# Tuning a nanobody against a HicB-like antitoxin protein

The target is a HicB-like antitoxin domain-containing protein from Secundilactobacillus malefermentans, and the binder is a nanobody.

Target sequence: MQNDMVSYPAVLTPLENDHFLISFPDIPGAFATAPCLSDAFSLAVDTLGSALLDRPNLPLPSDPPKNQFGPDGSLTILISVDLTHVA

Starting nanobody: EVQLVESGGGLVQAGGSLRLSCAASGFTGPIDLMYWYRQAPGKEREWVAAITYDERQLYADSVKGRFTISRDNSKNTVYLQMNSLKPEDTAVYYCNVQVPTRGGHYDRYWGQGTQVTVSS

Predicted structure:
């Protein structure tokens, strides 16, 4: 069975000019920036998919925090990607 | 034509410093994220540092406090100042850039790498 969904927490951190930094705590180096929150979801999926293609072994995902809002104004969401459709 | 050219690698004694540069050319718009990665022989490539267009710096835990990433947006160039070098920092260092495309996606481009060797 090769059609597996994997999920990782993504942290959306506010930047200047209402942009957002997208980061994945379990995947070092997986970043993107988005000009608005609505773009951030699509960019997060693309970022996660691309980052996983570069790895021979997938990192163990962390559990998302109970409170998705951080003290720095960040937001943590769960991002899922289907590994059979990562291009 | 898109090119990324790393420079500044070399042989250095432990405790020493090196400054890497990567010049990006052939891009028609702004480069969003710029990165340094490294790969030691027999190991997986690992992320070292990243910098956003507005110059927010991001570091791997293994280099925090020793390495400083910076960029010059007028030259599309990213730098890595490496201080307090250790033998475990020995690797080929690659720059990588992330360029936005339509529809909320990115293209990524890699350089050819520059060798850093830290002797004890």
């Amino acid at each position: 069975m090769q059609n597996d969904m994997v999920s990782y927490p993504a942290v959306l951190t506010p930047l200047e000019n209402d942009h957002f930094l997208i980061s994945f705590p379990d995947i070092p180096g997986a970043f993107a920036t988005a000009p608005c929150l609505s773009d951030a979801f699509s960019l997060a999926v693309d970022t996660l998919g691309s980052a996983l293609l570069d790895r021979p072994n997938l990192p163990l995902p962390s559990d998302p925090p109970k409170n998705q809002f951080g003290p720095d104004g960040s937001l943590t969401i769960l991002i899922s990607v289907d590994l059979t459709h990562v291009a | 034509e898109v090119q990324l050219v790393e420079s500044g690698g070399g042989l250095v004694q432990a405790g020493g410093s090196l400054r890497l540069s990567c010049a990006a050319s052939g891009f028609t718009g702004p480069i969003d994220l710029m990165y340094w990665y490294r790969q030691a022989p027999g190991k997986e490539r690992e992320w070292v540092a990243a910098i956003t267009y507005d110059e927010r710096q991001l570091y791997a835990d293994s280099v925090k406090g020793r390495f400083t990433i910076s960029r010059d947006n007028s030259k599309n160039t990213v730098y890595l100042q490496m201080n307090s070098l250790k033998p475990e920092d020995t690797a080929v260092y690659y720059c990588n850039v992330q360029v936005p495309t339509r529809g909320g996606h990115y293209d990524r481009y890699w350089g050819q790498g520059t060798q850093v060797t830290v002797s004890s």

All structures and binding changes here are computed, and none has been confirmed by measurement. Numbering runs sequentially along each chain, without an antibody scheme.

The starting nanobody sits across the target's F31–T33 strand. Binder L33, Y35, W47, A50 and L58 surround target F31, whose backbone hydrogen-bonds to binder Y35 and Q98. Binder D32 and T52 meet target T33, while H105 and Y106 in CDR3 reach the target helix carrying L43 and D46.

Each step makes replacements in the template, meaning the best design so far, and is compared with it.

## Step 1: D32→L

Predicted affinity after D32→L is sharply reduced. In CDR1, D32 rests against target T33 and hydrogen-bonds to it. Leucine cannot make that bond, which may matter, but the variant has no reliable pose to inspect. The template stays.

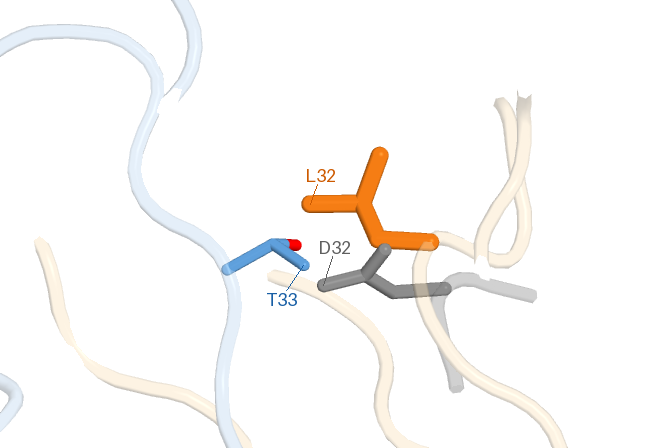
D32→L beside target T33, with the old side chain gray, the new one orange and target residues blue. Here and below, any dashes link polar atoms that lie close in one sampled model; the description keeps to bonds found in a majority of the models.

## Step 2: D32→S and L58→V

This pair is predicted to be strongly affinity-reducing. Serine may be too short for the bond to target T33, and valine offers less reach than leucine from CDR2 toward target L21 and F31. With no dependable pose, neither can be singled out, and both are dropped.

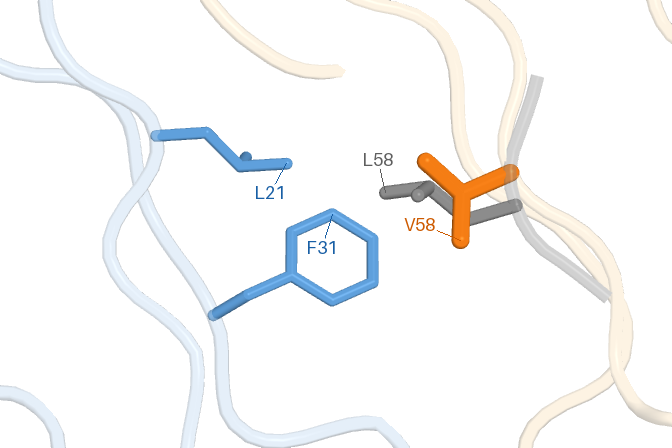
L58→V with target L21 and F31.

## Step 3: Q98→I

The Q98→I variant is expected to lose much of its affinity. The CDR3 glutamine hydrogen-bonds to the backbone of target F31, which an isoleucine side chain cannot do. That is a plausible cause, though the model settles on no clear pose. Q98 stays.

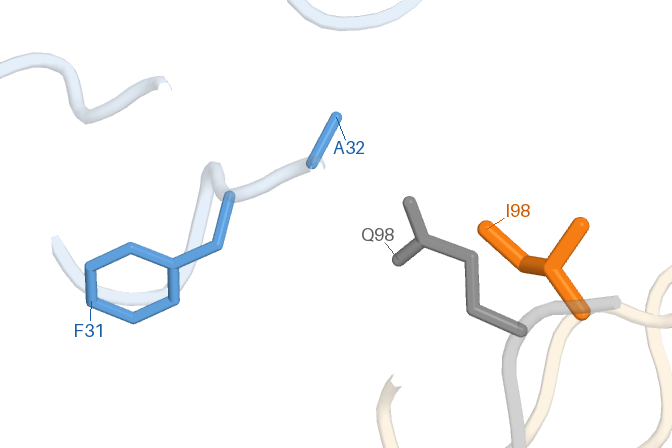
Q98→I laid onto the earlier pose, with target F31 and A32.

## Step 4: L33→N and Y106→W

Computed affinity after these replacements falls steeply. Binder L33 covers target F31, A32 and T33, a largely nonpolar surface that probably suits asparagine poorly. Binder Y106 lies against target A32 and L43 and bonds to the T33 backbone, and tryptophan is bulkier and lacks its hydroxyl. The pose is too uncertain to apportion blame, and neither is kept.

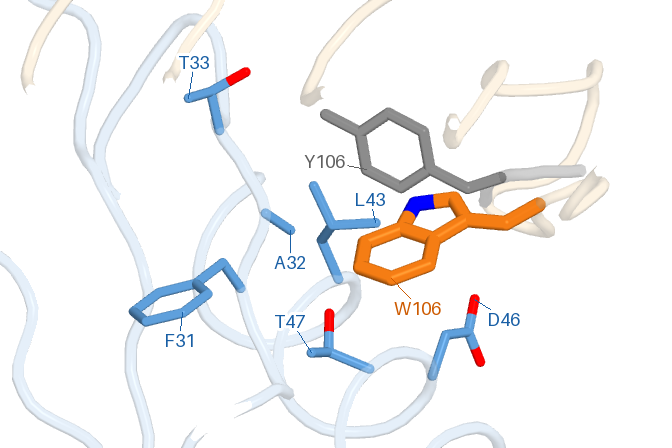
Y106→W with target F31, A32, T33, L43, D46 and T47.

## Step 5: Y106→R

Y106→R comes out as affinity-enhancing in the prediction. The contacts don't explain it: arginine finds no stable partner where tyrosine had several, and binder H105 leaves target D46. A positive charge near the acidic helix might help, but that is conjecture. R106 joins the template.

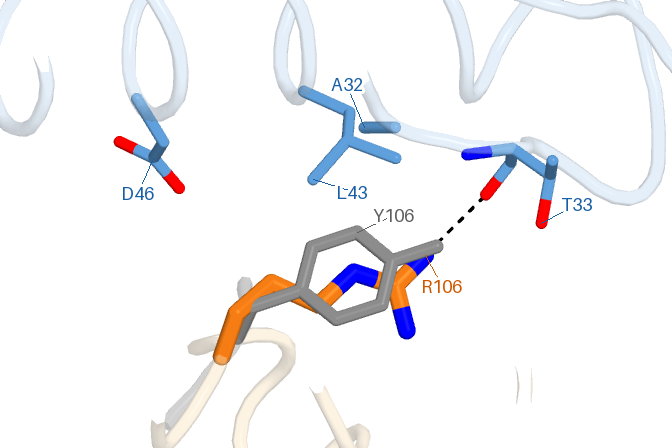
Y106→R with target A32, T33, L43 and D46.

## Step 6: T52→L and G103→K

This variant is predicted to gain affinity. In CDR2, threonine touches only target T33, whereas leucine also reaches the hydrophobic L15 and L21. In CDR3, lysine forms a salt bridge with target D39 where glycine had no lasting contact. Binder H105 also returns to target D46. Both replacements make chemical sense, so the credit cannot be split, and both carry forward.

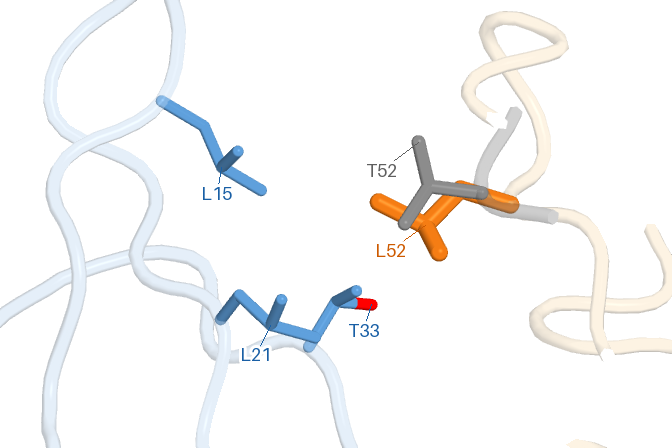
T52→L with target L15, L21 and T33.

## Step 7: D107→V

Modelled affinity after D107→V is reduced. Neither side chain holds a contact with the target, so the effect is presumably indirect, perhaps through the shape of CDR3. Binder R108 gains a bond to the target G29 backbone, but Y35 loses its own and K103 loses the salt bridge to target D39. The template is unchanged.

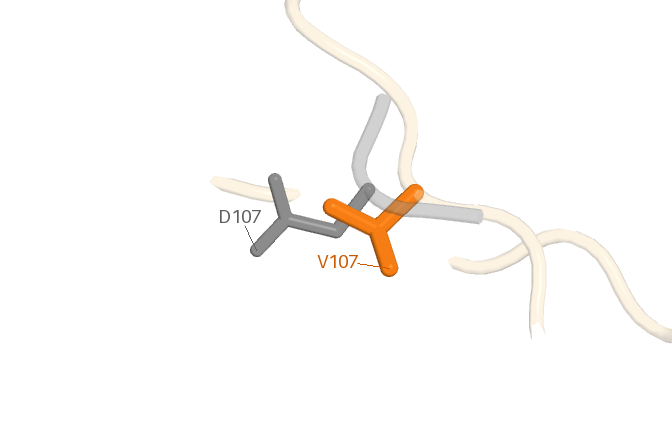
D107→V, with no target residue near enough to draw.

## Step 8: L33→F, L52→H and G104→P

The prediction marks this trio as strongly affinity-reducing. Binder F33 still covers target F31 and A32, but H52 trades leucine's hydrophobic packing for a hydrogen bond to target T33. P104, like the glycine before it, only grazes the helix, now further along. The pose shifts, and binder D32 and Y35 lose bonds to target T33 and G29. Lost packing or a stiffer loop could be responsible, and the set is discarded.

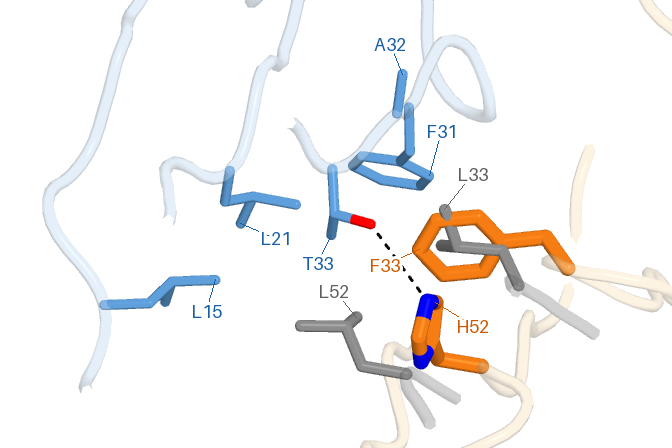
L33→F and L52→H with target L15, L21, F31, A32 and T33.

## Step 9: L58→F, R106→N and R108→T

This variant is expected to lose affinity. Binder F58 adds target L21 to its F31 contact. In the current template, however, R106 bonds to the target T33 backbone and leans on L43, while R108 pairs with target D46 and bonds to S50. The shorter, neutral N106 only brushes the surface and T108 loses touch, which probably outweighs the added packing. None is retained.

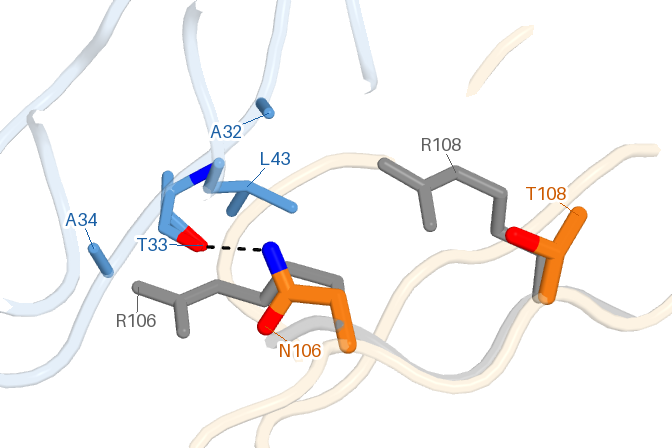
R106→N and R108→T with target A32, T33, A34 and L43, the old binder laid onto the new pose.

## Step 10: L33→I, G104→T and D107→V

Predicted affinity after these replacements is improved. Binder I33 keeps leucine's contacts with target F31 and A32. T104 settles against target D39, S42 and L43, on a helix that glycine only skimmed. V107 again has no steady partner, R108 bonds to the target G29 backbone, and D32 gives up its bond to target T33.

The threonine packing is the most visible gain, but it is not tested alone. All three enter the template, including the valine that was unfavorable by itself in step 7.

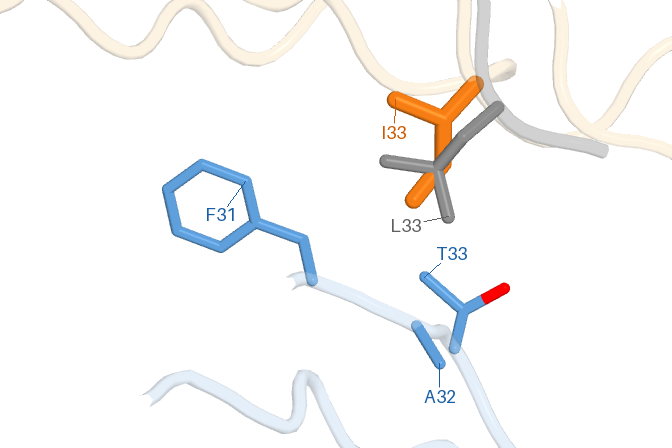
L33→I with target F31, A32 and T33.

## Step 11: Q98→V

Q98→V is computed to be strongly affinity-reducing. Valine loses the bond to the target F31 backbone and puts nothing in its place, and regaining the bond from binder D32 to target T33 does not compensate. Together with step 3, this suggests that the position needs glutamine's reach and polar tip. Q98 remains.

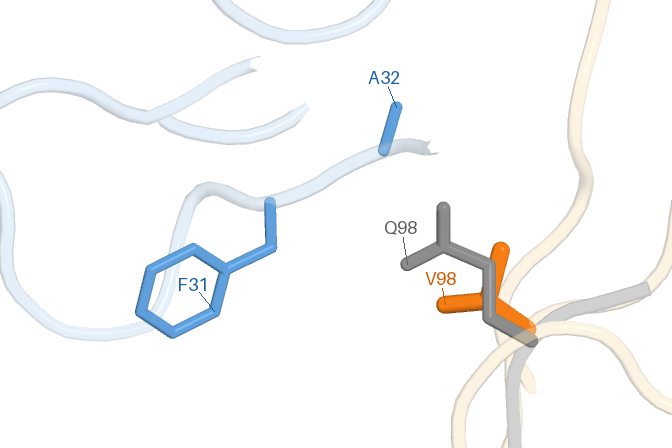
Q98→V with target F31 and A32.

## Step 12: L58→M and T104→Y

This variant is predicted to roughly keep the template's affinity. Methionine covers target L21 and F31 as leucine does. Tyrosine leaves threonine's site for target V45, D46, G49, H85 and V86, while the pose shifts and binder Y35 comes off target F31. It looks like an even trade, so the template stands.

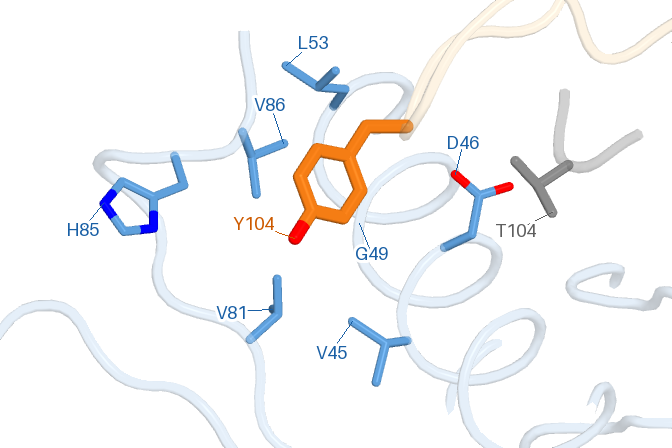
T104→Y with target V45, D46, G49, L53, V81, H85 and V86, the old binder laid onto the new pose.

## Step 13: H105→F and R108→K

Computed affinity after this pair is reduced. Binder H105 hydrogen-bonds to target D46, and R108 to the target G29 backbone. Neither replacement holds a contact: phenylalanine has no side-chain donor, and lysine keeps the charge without arginine's broad bonding head. Either loss could account for the result, and both are set aside.

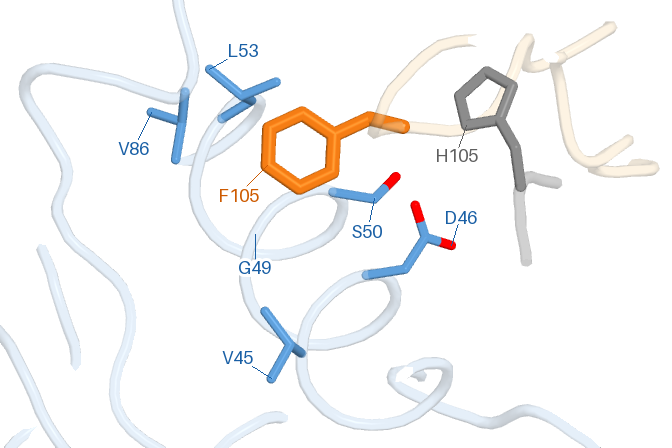
H105→F with target V45, D46, G49, S50, L53 and V86, the old binder laid onto the new pose.

## Step 14: Y35→Q, K103→N and H105→W

These replacements are predicted to be strongly affinity-reducing. Binder Q35 contacts target G29 instead of F31, and neutral N103 forfeits the salt bridge to target D39. W105 spreads over target D46, G49, S50, V81 and V86 but lacks histidine's bond to D46, while binder T104 slips off target D39 and S42. The new surface apparently cannot repay these losses, and the template stays.

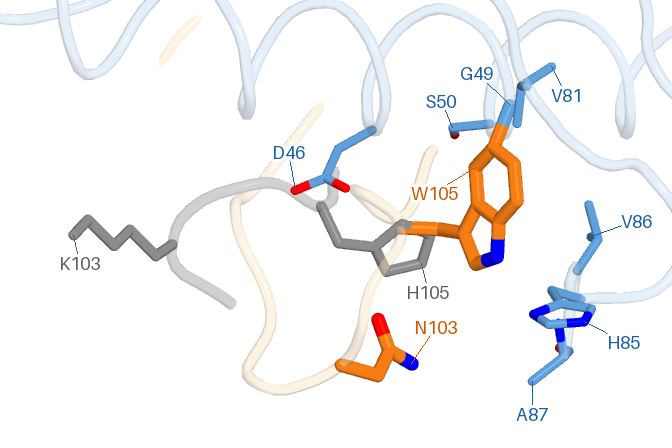
H105→W and K103→N with target D46, G49, S50, V81, H85, V86 and A87, the old binder laid onto the new pose.

## Step 15: I33→A, T104→R and R106→K

This variant is expected to lose a great deal of affinity. Alanine is too small to maintain isoleucine's hold on target F31 and A32. Binder R104 forms a salt bridge with target D39, but K103 loses its own, so the bridge merely changes hands. K106 reproduces arginine's contacts. The missing hydrophobic bulk is a likely contributor, though it is not isolated, and nothing carries forward.

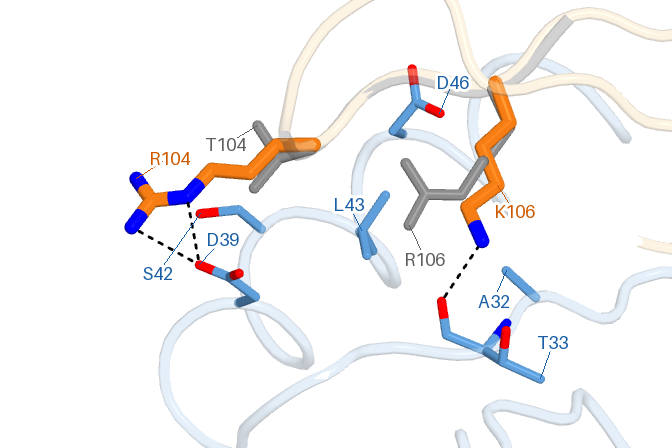
R106→K and T104→R with target A32, T33, D39, S42, L43 and D46.

## Step 16: L58→Y and H105→L

Modelled affinity after this pair is reduced. Tyrosine keeps leucine's contacts with target L21 and F31. Binder L105 cannot hydrogen-bond to target D46 and makes only glancing contact, and the backbone of binder R106 also lets go of D46. This points toward the histidine's loss without proving it, and neither replacement is kept.

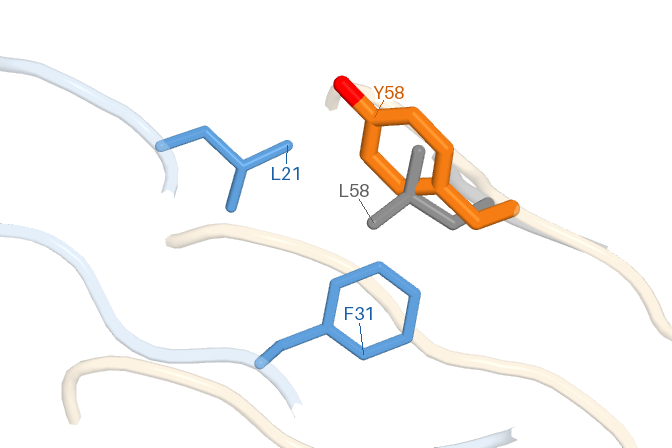
L58→Y with target L21 and F31.

## The final design

The best design overall comes from step 10 and carries L33→I, T52→L, G103→K, G104→T, Y106→R and D107→V. It is predicted to bind far better than the start, with a confidently modelled interface.

Final nanobody: EVQLVESGGGLVQAGGSLRLSCAASGFTGPIDIMYWYRQAPGKEREWVAAILYDERQLYADSVKGRFTISRDNSKNTVYLQMNSLKPEDTAVYYCNVQVPTRKTHRVRYWGQGTQVTVSS

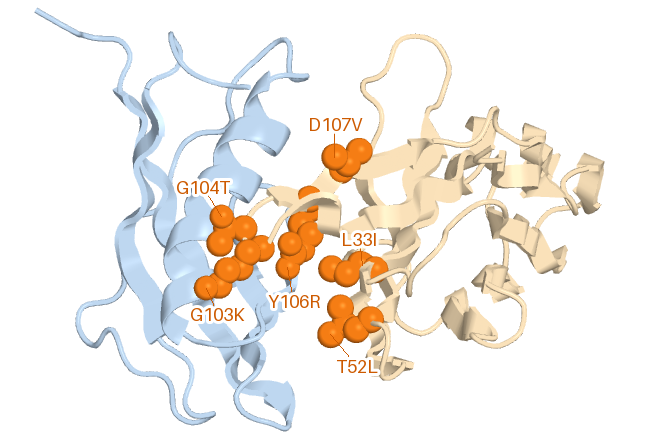
The final complex, with the target pale blue, the binder pale orange and side chains that differ from the start as orange spheres.

## What this target wants from a binder

The predictions favor a hydrophobic cradle around target F31 and its neighbors. Binder I33, Y35, W47, A50 and L58 supply it, and L52 extends it over target L21 and T33. Medium-sized aliphatic side chains suit binder positions 33, 52 and 58. Binder Q98 and Y35 should keep their bonds to the target F31 backbone, with Q98 the best-supported requirement.

Along the acidic helix, the models favor positive charge and hydrogen-bond donors. That means binder K103 at target D39, a compact T104 against the helix, H105 at target D46, and a long R106 reaching target L43 and the T33 backbone. Binder R108 and Y37 add bonds to the target G29 backbone.

The predictions argue against branched hydrophobic residues at binder position 98, and against leucine at 32, at least in the starting design. Small or polar residues at 33, and larger or nonpolar substitutes for H105, also look unfavorable, although they appear only alongside other replacements.